How does an antibody grip a surface where lysines and arginines lie beside a patch of proline, leucine and tyrosine? Charged groups need partners or water, nonpolar groups favor burial, and the binder's loops must accommodate both at once. The target posing this problem is an HMA domain-containing protein from a flowering plant, and the binder is an antibody Fv. All structures and outcomes here are computed predictions, untested by experiment.

Target sequence: MADMQIVLSGRKIEAQYVEMKVPLYSYGCEKKIKKALLHLKGIHSVQVDYHQQKVTVWGICNREDVLAAVRKKRRAARF

Starting design: VH: QVQLVQSGAEVKKPGSSVKVSCKASGYTLADYYLHWVRQAPGQGLEWIGWIYLKYGMIEYNEKFKGKATITADESTNTAYMELSSLRSEDTAVYYCARNDHDRAFAYWGQGTLVTVSS VL: DIQMTQSPSTLSASVGDRVTITCRSSQSLSDDDGDNFLEWYQQKPGKAPKLLIYKASNLQSGVPARFSGSGSGTEFTLTISSLQPDDFATYYCFQGYDEDFTFGQGTKVEVK

Predicted complex (target, then binder):
């Protein structure tokens, strides 16, 4: 697994797991969240756990950009 | 058996505030989305917001931001909604409702009439 | 916000009639799997609303089989195949597609 830190435009981009609490009030919410992440490069996997209201992303990414993408669909999402 | 029991009717003066309660039984309130919905006299239904207490997530209809404040108390299994700076147009029946999977409002409280008059 | 428009606003009917209520949304309520985020609620005077139909066409437990829902995309229909005395009420459609939840304005079904 690459442990490289890449800094672009003053933002930290690195290989990491990003875990978020996300409003998932129906089983259909997974597709909306995955679509919200389509525009980010470097995302390798997205796991959605409806019962824990949790979304986990693995990839080469900036964690704030990941949260911002999810928040476009679920405003109350947080780390 | 899931039940939502709300506090009784209120008569309020303009400019005051009111806090409506919604006590849940038959389930743990913190584990589900608890919504508030209003209905002005002779009017339709409007969604106000929800709380998911387990993780402290709250969402409001933009129309009610600054007007409504939703809270809940896990120890009493009770949700609350406070309305501030009451005006006559805030006169309505206020419902709490709980989700169930793909169903937004599967269980409803009986409603609380809030009347705002001088 | 997704705007929800019901028609008609008021419907006069007799016991035994076939009743059809339409709900239109300003944008599609369908996902890529064909699931429709549209619900129907019944409300009688002085009572809380009651869920009838979810996902446009699924009948909620305990709701009589004379109720059915159909539609997709932006147009949805609630049908009562043979109106009963208990069915005189106001009906609301509801969208749960986005997080800015909205109801239709309601359709009152009243005695002709």
């Amino acid at each position: 697994m690459a442990d490289m830190q890449i800094v672009l435009s003053g933002r930290k981009i690195e290989a990491q797991y990003v875990e978020m609490k996300v409003p998932l009030y129906s089983y259909g919410c997974e597709k909306k969240i995955k679509k919200a992440l389509l525009h980010l490069k470097g995302i390798h996997s997205v796991q959605v756990d409806y019962h824990q209201q949790k979304v986990t992303v693995w990839g080469i990414c900036n964690r704030e950009d990941v949260l911002a993408a999810v928040r476009k669909k679920r405003r109350a999402a947080r780390f | 058996q899931v039940q939502l029991v709300q506090s009784g009717a209120e008569v309020k003066k303009p400019g005051s505030s009111v806090k409506v309660s919604c006590k849940a039984s038959g389930y743990t309130l913190a584990d589900y989305y608890l919504h508030w919905v209003r209905q002005a006299p002779g009017q339709g239904l409007e969604w106000i917001g929800w709380i998911y207490l387990k993780y402290g997530m709250i969402e409001y209809n933009e129309k009610f931001k600054g007007k409504a404040t939703i809270t809940a108390d896990e120890s009493t299994n009770t949700a609350y909604m406070e309305l501030s700076s009451l005006r006559s147009e805030d006169t309505a029946v206020y419902y709490c409702a709980r989700n169930d999977h793909d169903r937004a409002f599967a269980y409803w409280g009986q409603g609380t009439l809030v009347t705002v008059s001088s | 916000d997704i705007q929800m428009t019901q028609s008609p606003s008021t419907l006069s009917a007799s016991v035994g009639d076939r009743v059809t209520i339409t709900c239109r949304s300003s944008q599609s309520l369908s996902d890529d799997d064909g699931d429709n985020f549209l619900e129907w609620y019944q409300q009688k005077p002085g009572k809380a609303p009651k869920l009838l139909i979810y996902k446009a066409s699924n009948l909620q437990s305990g709701v009589p089989a004379r109720f059915s829902g159909s539609g997709s995309g932006t147009e949805f229909t609630l049908t009562i195949s043979s109106l009963q005395p208990d069915d005189f009420a106001t009906y609301y459609c509801f969208q749960g597609y986005d997080e800015d939840f909205t109801f239709g304005q309601g359709t009152k079904v009243e005695v002709k």

Numbering is sequential along each chain and follows no antibody scheme. Binder residues are marked VH or VL, and unmarked residues belong to the target. Each candidate is made from the parent, the best design so far, and compared with it.

Candidate 1 carries VH I58L and VL Y97N. The isoleucine grazes target A76, while the tyrosine lies against K32 and hydrogen-bonds to it through its own backbone. Is predicted binding up, down or flat?

Prediction: Flat, and the parent stays. The leucine still grazes A76. The asparagine meets G28 and makes a backbone hydrogen bond to R74. Elsewhere VH H101 gains hydrogen bonds while contacts with R75 are lost, so the changes may cancel.

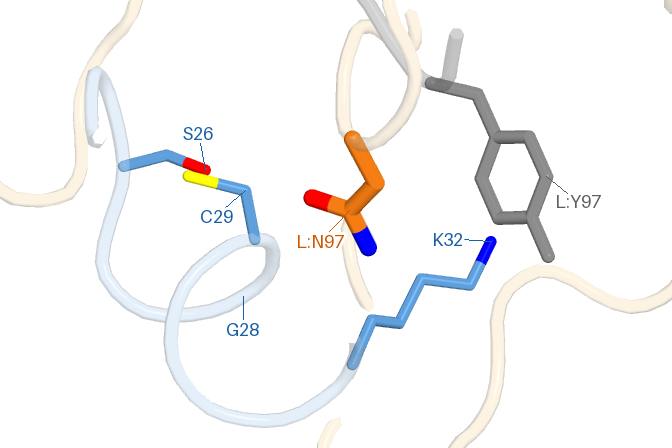
VL Y97N near target G28 and K32, with the old side chain gray, the new one orange and target residues blue. The close-ups each come from a single predicted structure, whose polar contacts are dashed; some don't hold up in repeat predictions, and the text doesn't count them.

Candidate 2 carries VH Y55F and VL E99D. The tyrosine touches target K21, Q52 and Q53 and hydrogen-bonds to the Q52 backbone; the glutamate rests against R74 and forms a salt bridge with R75. Do these mutations tighten or loosen the modelled complex?

Prediction: They tighten it, and this becomes the parent. The phenylalanine keeps the packing without the hydrogen bond. The shorter aspartate gives up the salt bridge but hydrogen-bonds to Y25, as VH W50 now does too. Better engagement of Y25 may explain the gain, though neither mutation is tested alone.

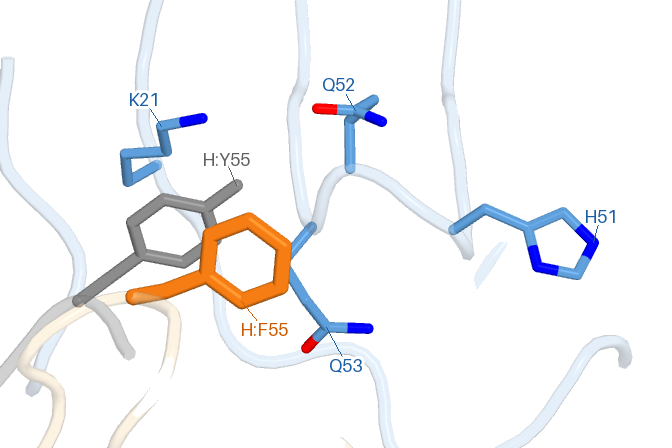
VH Y55F beside target K21, Q52 and Q53.

Candidate 3 carries VL D32E and VL Y97D. The aspartate only brushes target K35, and the tyrosine leans on K32. Does the pair hurt predicted binding?

Prediction: No, it is essentially unchanged, and the parent stays. The glutamate forms a salt bridge with K35, and the new aspartate pairs with K32 and R74, while VL D98 loses K32. Exposed salt bridges may scarcely repay the cost of shedding water.

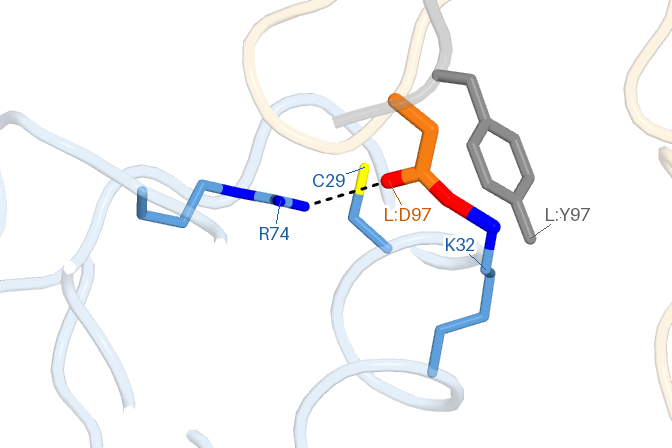
VL Y97D beside target K32 and R74.

Candidate 4 carries VH Y33W and VL F101Y. VH Y33 nestles among target P23, L24, Y25 and Q53, hydrogen-bonding to Q53 and the L24 backbone. VL F101 touches Y25. Does computed binding go up, go down or stay flat?

Prediction: Down, sharply. The tryptophan loses those hydrogen bonds and the L24 contact. The new tyrosine bonds to Y25, but VL D99 stops doing so. The larger side chains may disturb a close fit around Y25.

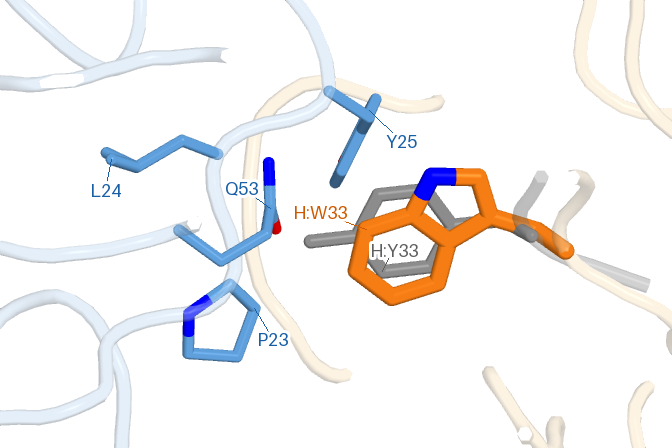
VH Y33W among target P23, L24, Y25 and Q53.

Candidate 5 carries VH Y52W and VL D98S. The tyrosine rests on target Q53, and the aspartate forms salt bridges with K32 and R74. In the model, does the complex tighten or loosen?

Prediction: It loosens greatly. The tryptophan still meets Q53, but the serine finds no lasting partner. Lost charge pairing, added bulk or both could be responsible.

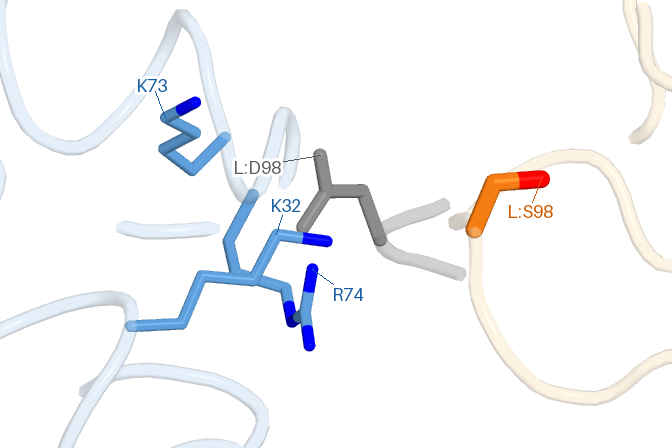
VL D98S near target K32, K73 and R74.

Candidate 6 carries VH Y33W and VL D99R. The tyrosine spans target P23 to Y25 and Q53; the aspartate touches R74 and hydrogen-bonds to Y25 and the R75 backbone. Do the mutations hurt expected binding?

Prediction: Yes, badly. The binder can no longer be placed reliably, so new contacts are unknown. An arginine facing R74 and R75 plausibly adds repulsion to any misfit of the tryptophan.

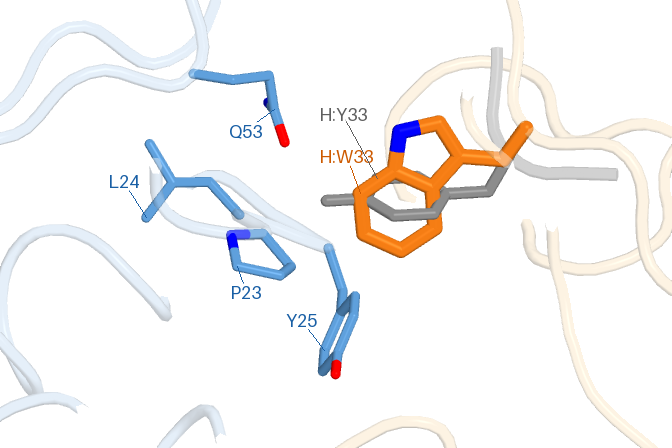
VH Y33W with target P23, L24, Y25 and Q53.

Candidate 7 carries VH Y33V and VH H101D. The tyrosine bonds to target L24 and Q53, and the histidine lies against Y27 and Y50. Up, down or flat: where does predicted binding go?

Prediction: Far down, with no dependable arrangement of the complex. Valine probably cannot fill the tyrosine's space, and aspartate may suit the histidine's aromatic neighbors poorly.

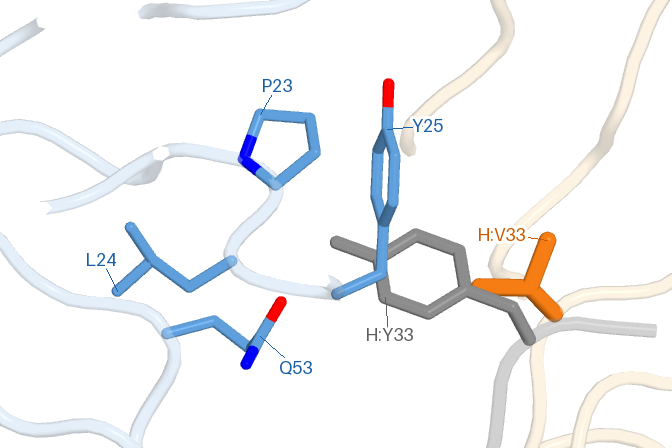
VH Y33V beside target P23, L24, Y25 and Q53.

Candidate 8 carries VH E59D and VL D32L. The glutamate forms a salt bridge with target R75, while the aspartate hardly reaches K35. Is the modelled complex tighter or looser?

Prediction: Tighter, and this becomes the parent. VH D59 keeps the bridge and also touches A76. The leucine lies along K31 and K35, whose hydrocarbon stems can accept a nonpolar neighbor. VL D99 and VL D100 gain bonds to R75, although VL D98 loses its salt bridges. Closer packing and a better hold on R75 may both contribute.

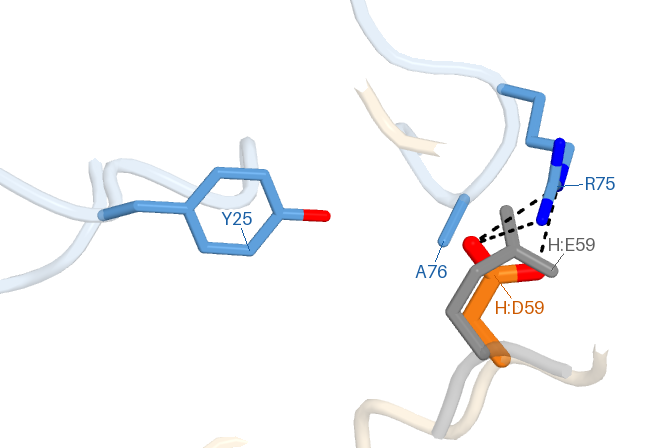
VH E59D near target Y25, R75 and A76.

Candidate 9 carries VH Y33M and VL L32A. The tyrosine touches target P23, Y25 and Q53 and bonds to the L24 backbone; the leucine covers K31 and K35. Does predicted binding suffer?

Prediction: Yes, it weakens. The methionine retains only Y25, the alanine just skims K31, and VH W50 loses its hydrogen bond to Y25. Thinner packing at both sites is the likely cause.

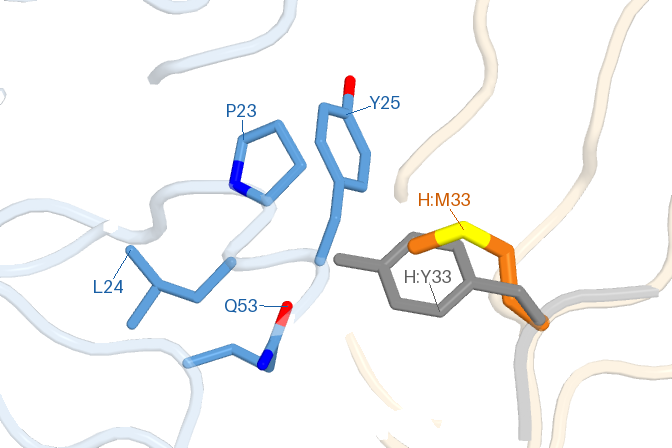
VH Y33M beside target P23, L24, Y25 and Q53.

Candidate 10 carries VL D31L and VL F101V. The aspartate grazes target G28, and the phenylalanine sits against Y25. Is computed binding up, down or flat?

Prediction: Down, steeply, and the binder's placement becomes uncertain. Removing a ring from beside Y25 may be costly, as may removing an acid near K31.

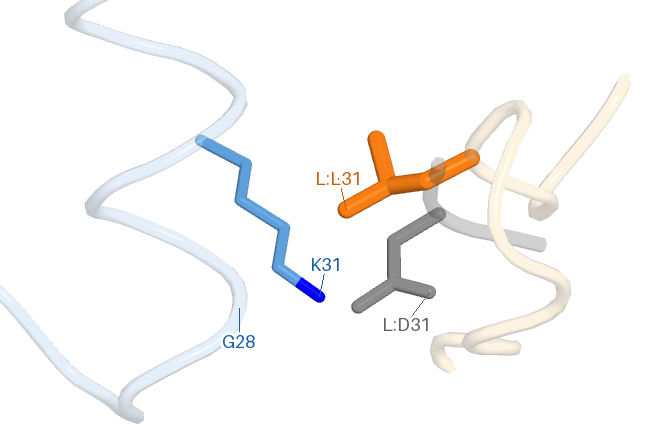
VL D31L near target G28 and K31.

Candidate 11 carries VH Y33E and VL D31E. The tyrosine covers target P23, Y25 and Q53, while the aspartate lightly touches G28. Does the pair tighten or loosen the modelled complex?

Prediction: It loosens the complex severely, leaving no trustworthy contacts to inspect. Burying a carboxylate against proline and tyrosine rings seems a likelier cause than lengthening a peripheral acid.

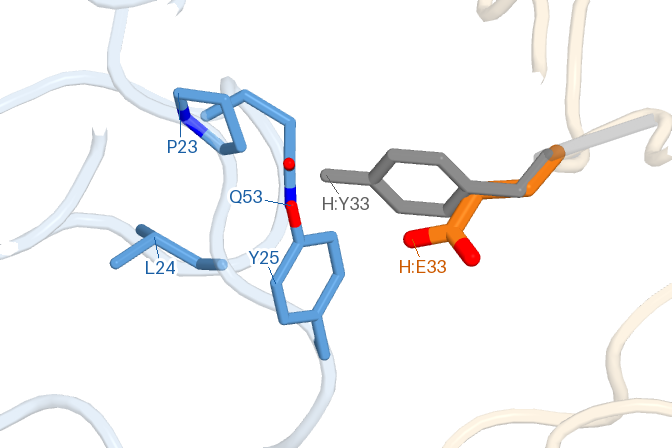
VH Y33E, laid onto the parent's pose, with target P23, L24, Y25 and Q53.

Candidate 12 carries VH G56D and VH D59E. The glycine's backbone hydrogen-bonds to target R78; the aspartate pairs with R75 and touches A76. Do these mutations hurt predicted binding?

Prediction: Yes, they do. VH D56 adds a salt bridge to R78, and the glutamate keeps the one to R75. However, the A76 contact disappears, VL D99 loses a backbone bond to R75, and VH K65 sits near that like-charged arginine. The longer acid may fit less well, though replacing glycine could also matter.

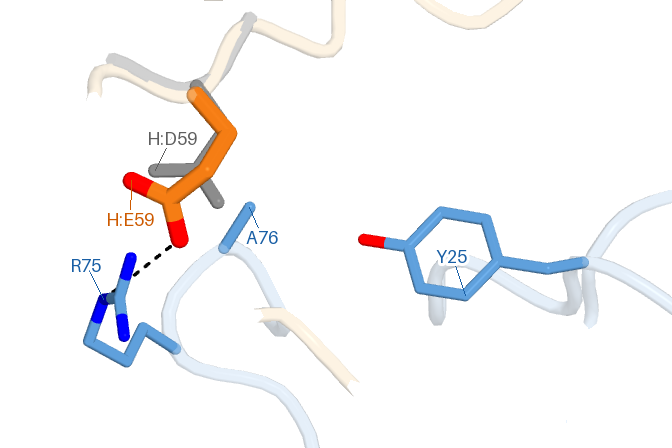
VH D59E near target Y25, R75 and A76.

Candidate 13 carries VH F55Y and VL D99E. The phenylalanine meets target Q52 and Q53; the aspartate hydrogen-bonds to Y25 and R75. Does expected binding move up, move down or stay flat?

Prediction: Down. The tyrosine regains its bond to the Q52 backbone and the glutamate its salt bridge with R75, but the acid's bond to Y25 is lost. This reverses candidate 2 and again suggests that the acid's placement matters more than an added salt bridge.

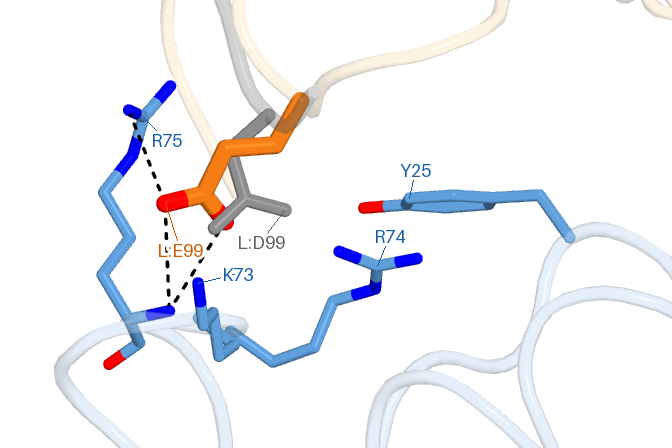
VL D99E beside target Y25, R74 and R75.

Candidate 14 carries VH A104F and VL F37I. The alanine has no lasting target contact, and VL F37 only brushes S26. In the model, do the mutations tighten or loosen the complex?

Prediction: They tighten it, and this becomes the parent. VH F104 reaches Y25, while the isoleucine makes no persistent contact. Further burial of Y25 by an aromatic ring is the likely reason, though the isoleucine could help indirectly.

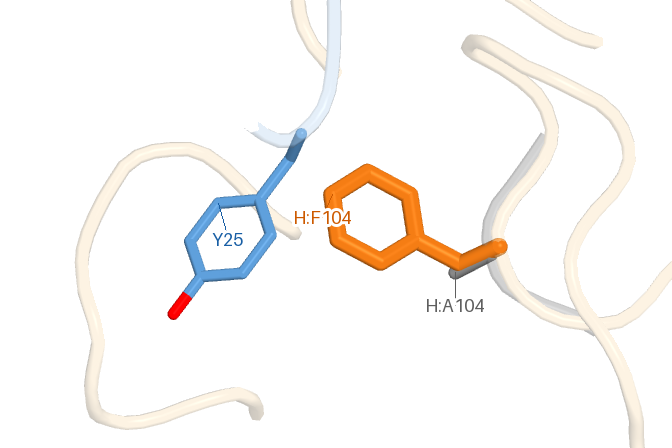
VH A104F beside target Y25.

Candidate 15 carries VH Y33W and VL F101A. Both original rings touch target Y25, and the tyrosine also hydrogen-bonds to L24 and Q53. Is predicted binding harmed?

Prediction: Yes, greatly. The tryptophan covers P23, L24, Y25 and Q53 without those hydrogen bonds, and the alanine falls short of the target. A gap beside Y25 may compound an awkward fit of the larger ring.

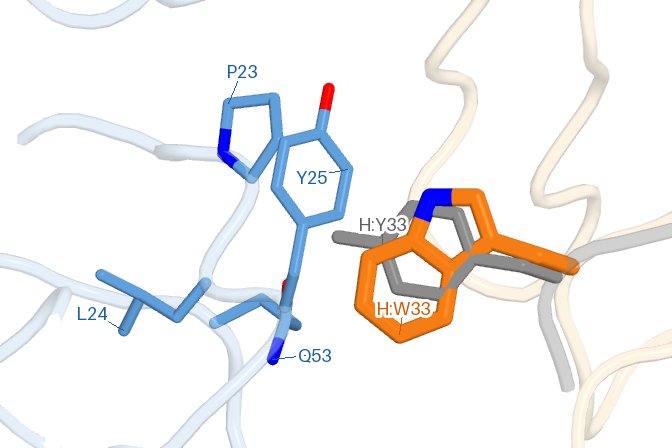
VH Y33W next to target P23, L24, Y25 and Q53.

Candidate 16 carries VH Y33F and VH M57L. The tyrosine hydrogen-bonds to target L24 and Q53, and the methionine lies across K21, V22, P23 and Q53. Is modelled binding up, down or flat?

Prediction: Flat, and the parent stays. The phenylalanine contacts P23, L24, Y25 and Q53 without hydrogen bonds; the leucine meets K21, P23 and R78. Unless the leucine masks a loss, ring shape appears to matter more at VH 33 than the hydroxyl.

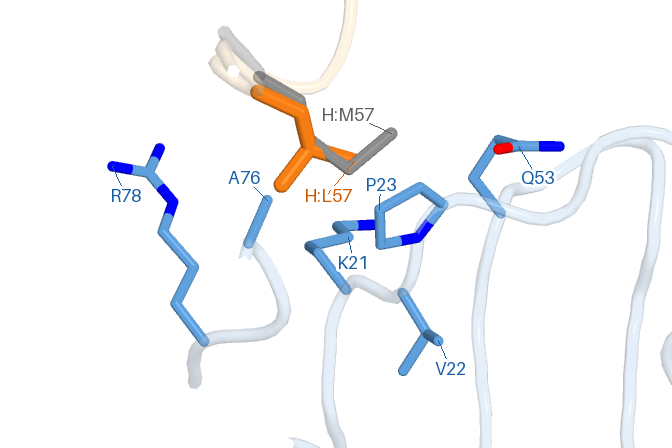
VH M57L among target K21, V22, P23, Q53 and R78.

Candidate 17 carries VH Y33D and VL F101Y. VH Y33 sits against target P23, Y25 and Q53, and VL F101 adjoins Y25. Does the computed complex tighten or loosen?

Prediction: It loosens drastically, and no reliable binding geometry emerges. A short, charged side chain probably cannot replace the ring at VH 33. The added hydroxyl's role at VL 101 remains unresolved.

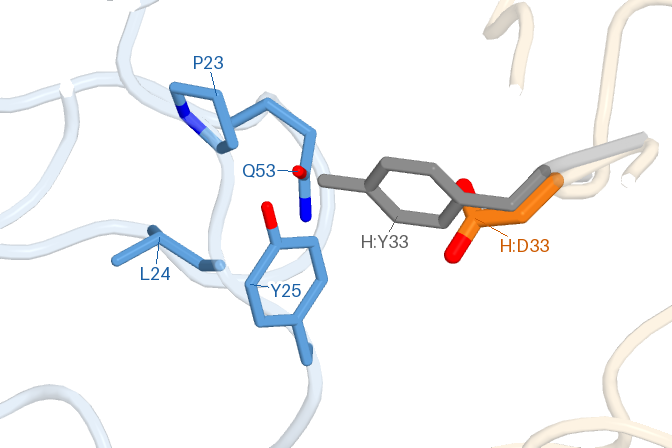
VH Y33D, laid onto the parent's pose, with target P23, L24, Y25 and Q53.

The best design is candidate 14, which is predicted to bind far better than the start and has a confidently modelled interface. It carries VH Y55F, VH E59D, VH A104F, VL D32L, VL F37I and VL E99D.

Final design: VH: QVQLVQSGAEVKKPGSSVKVSCKASGYTLADYYLHWVRQAPGQGLEWIGWIYLKFGMIDYNEKFKGKATITADESTNTAYMELSSLRSEDTAVYYCARNDHDRFFAYWGQGTLVTVSS VL: DIQMTQSPSTLSASVGDRVTITCRSSQSLSDLDGDNILEWYQQKPGKAPKLLIYKASNLQSGVPARFSGSGSGTEFTLTISSLQPDDFATYYCFQGYDDDFTFGQGTKVEVK

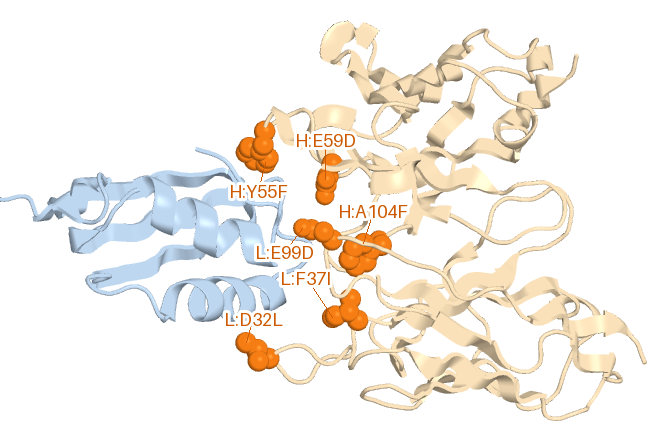
The final complex, with the target pale blue, the binder pale orange and side chains that differ from the start as orange spheres.

The predictions favor an aromatic enclosure around target P23 and Y25, built from VH Y33, VH W50, VH F104 and VL F101. VH 33 appears to need a six-membered ring, tyrosine or phenylalanine, and phenylalanine is the safest choice at VL 101. Alongside, VH Y52, VH F55 and VH M57 supply aromatic and nonpolar cover for Q53 and its neighbors.

Against the basic residues, the predictions favor short, well-placed acids: aspartates at VH 59, VL 99 and VL 100 gather around R75, with VL D99 also bonding to Y25. VL D33 pairs with K31, while a leucine at VL 32 lies along K31 and K35.

They disfavor tryptophan, aliphatic or acidic residues at VH 33, longer acids at VH 59 and VL 99, arginine at VL 99, and VH Y52W combined with VL D98S. Because mutations come in pairs, each single-position preference is an inference. Extra salt bridges do not reliably improve predicted binding, and the favored designs are those that preserve and extend the fit around Y25.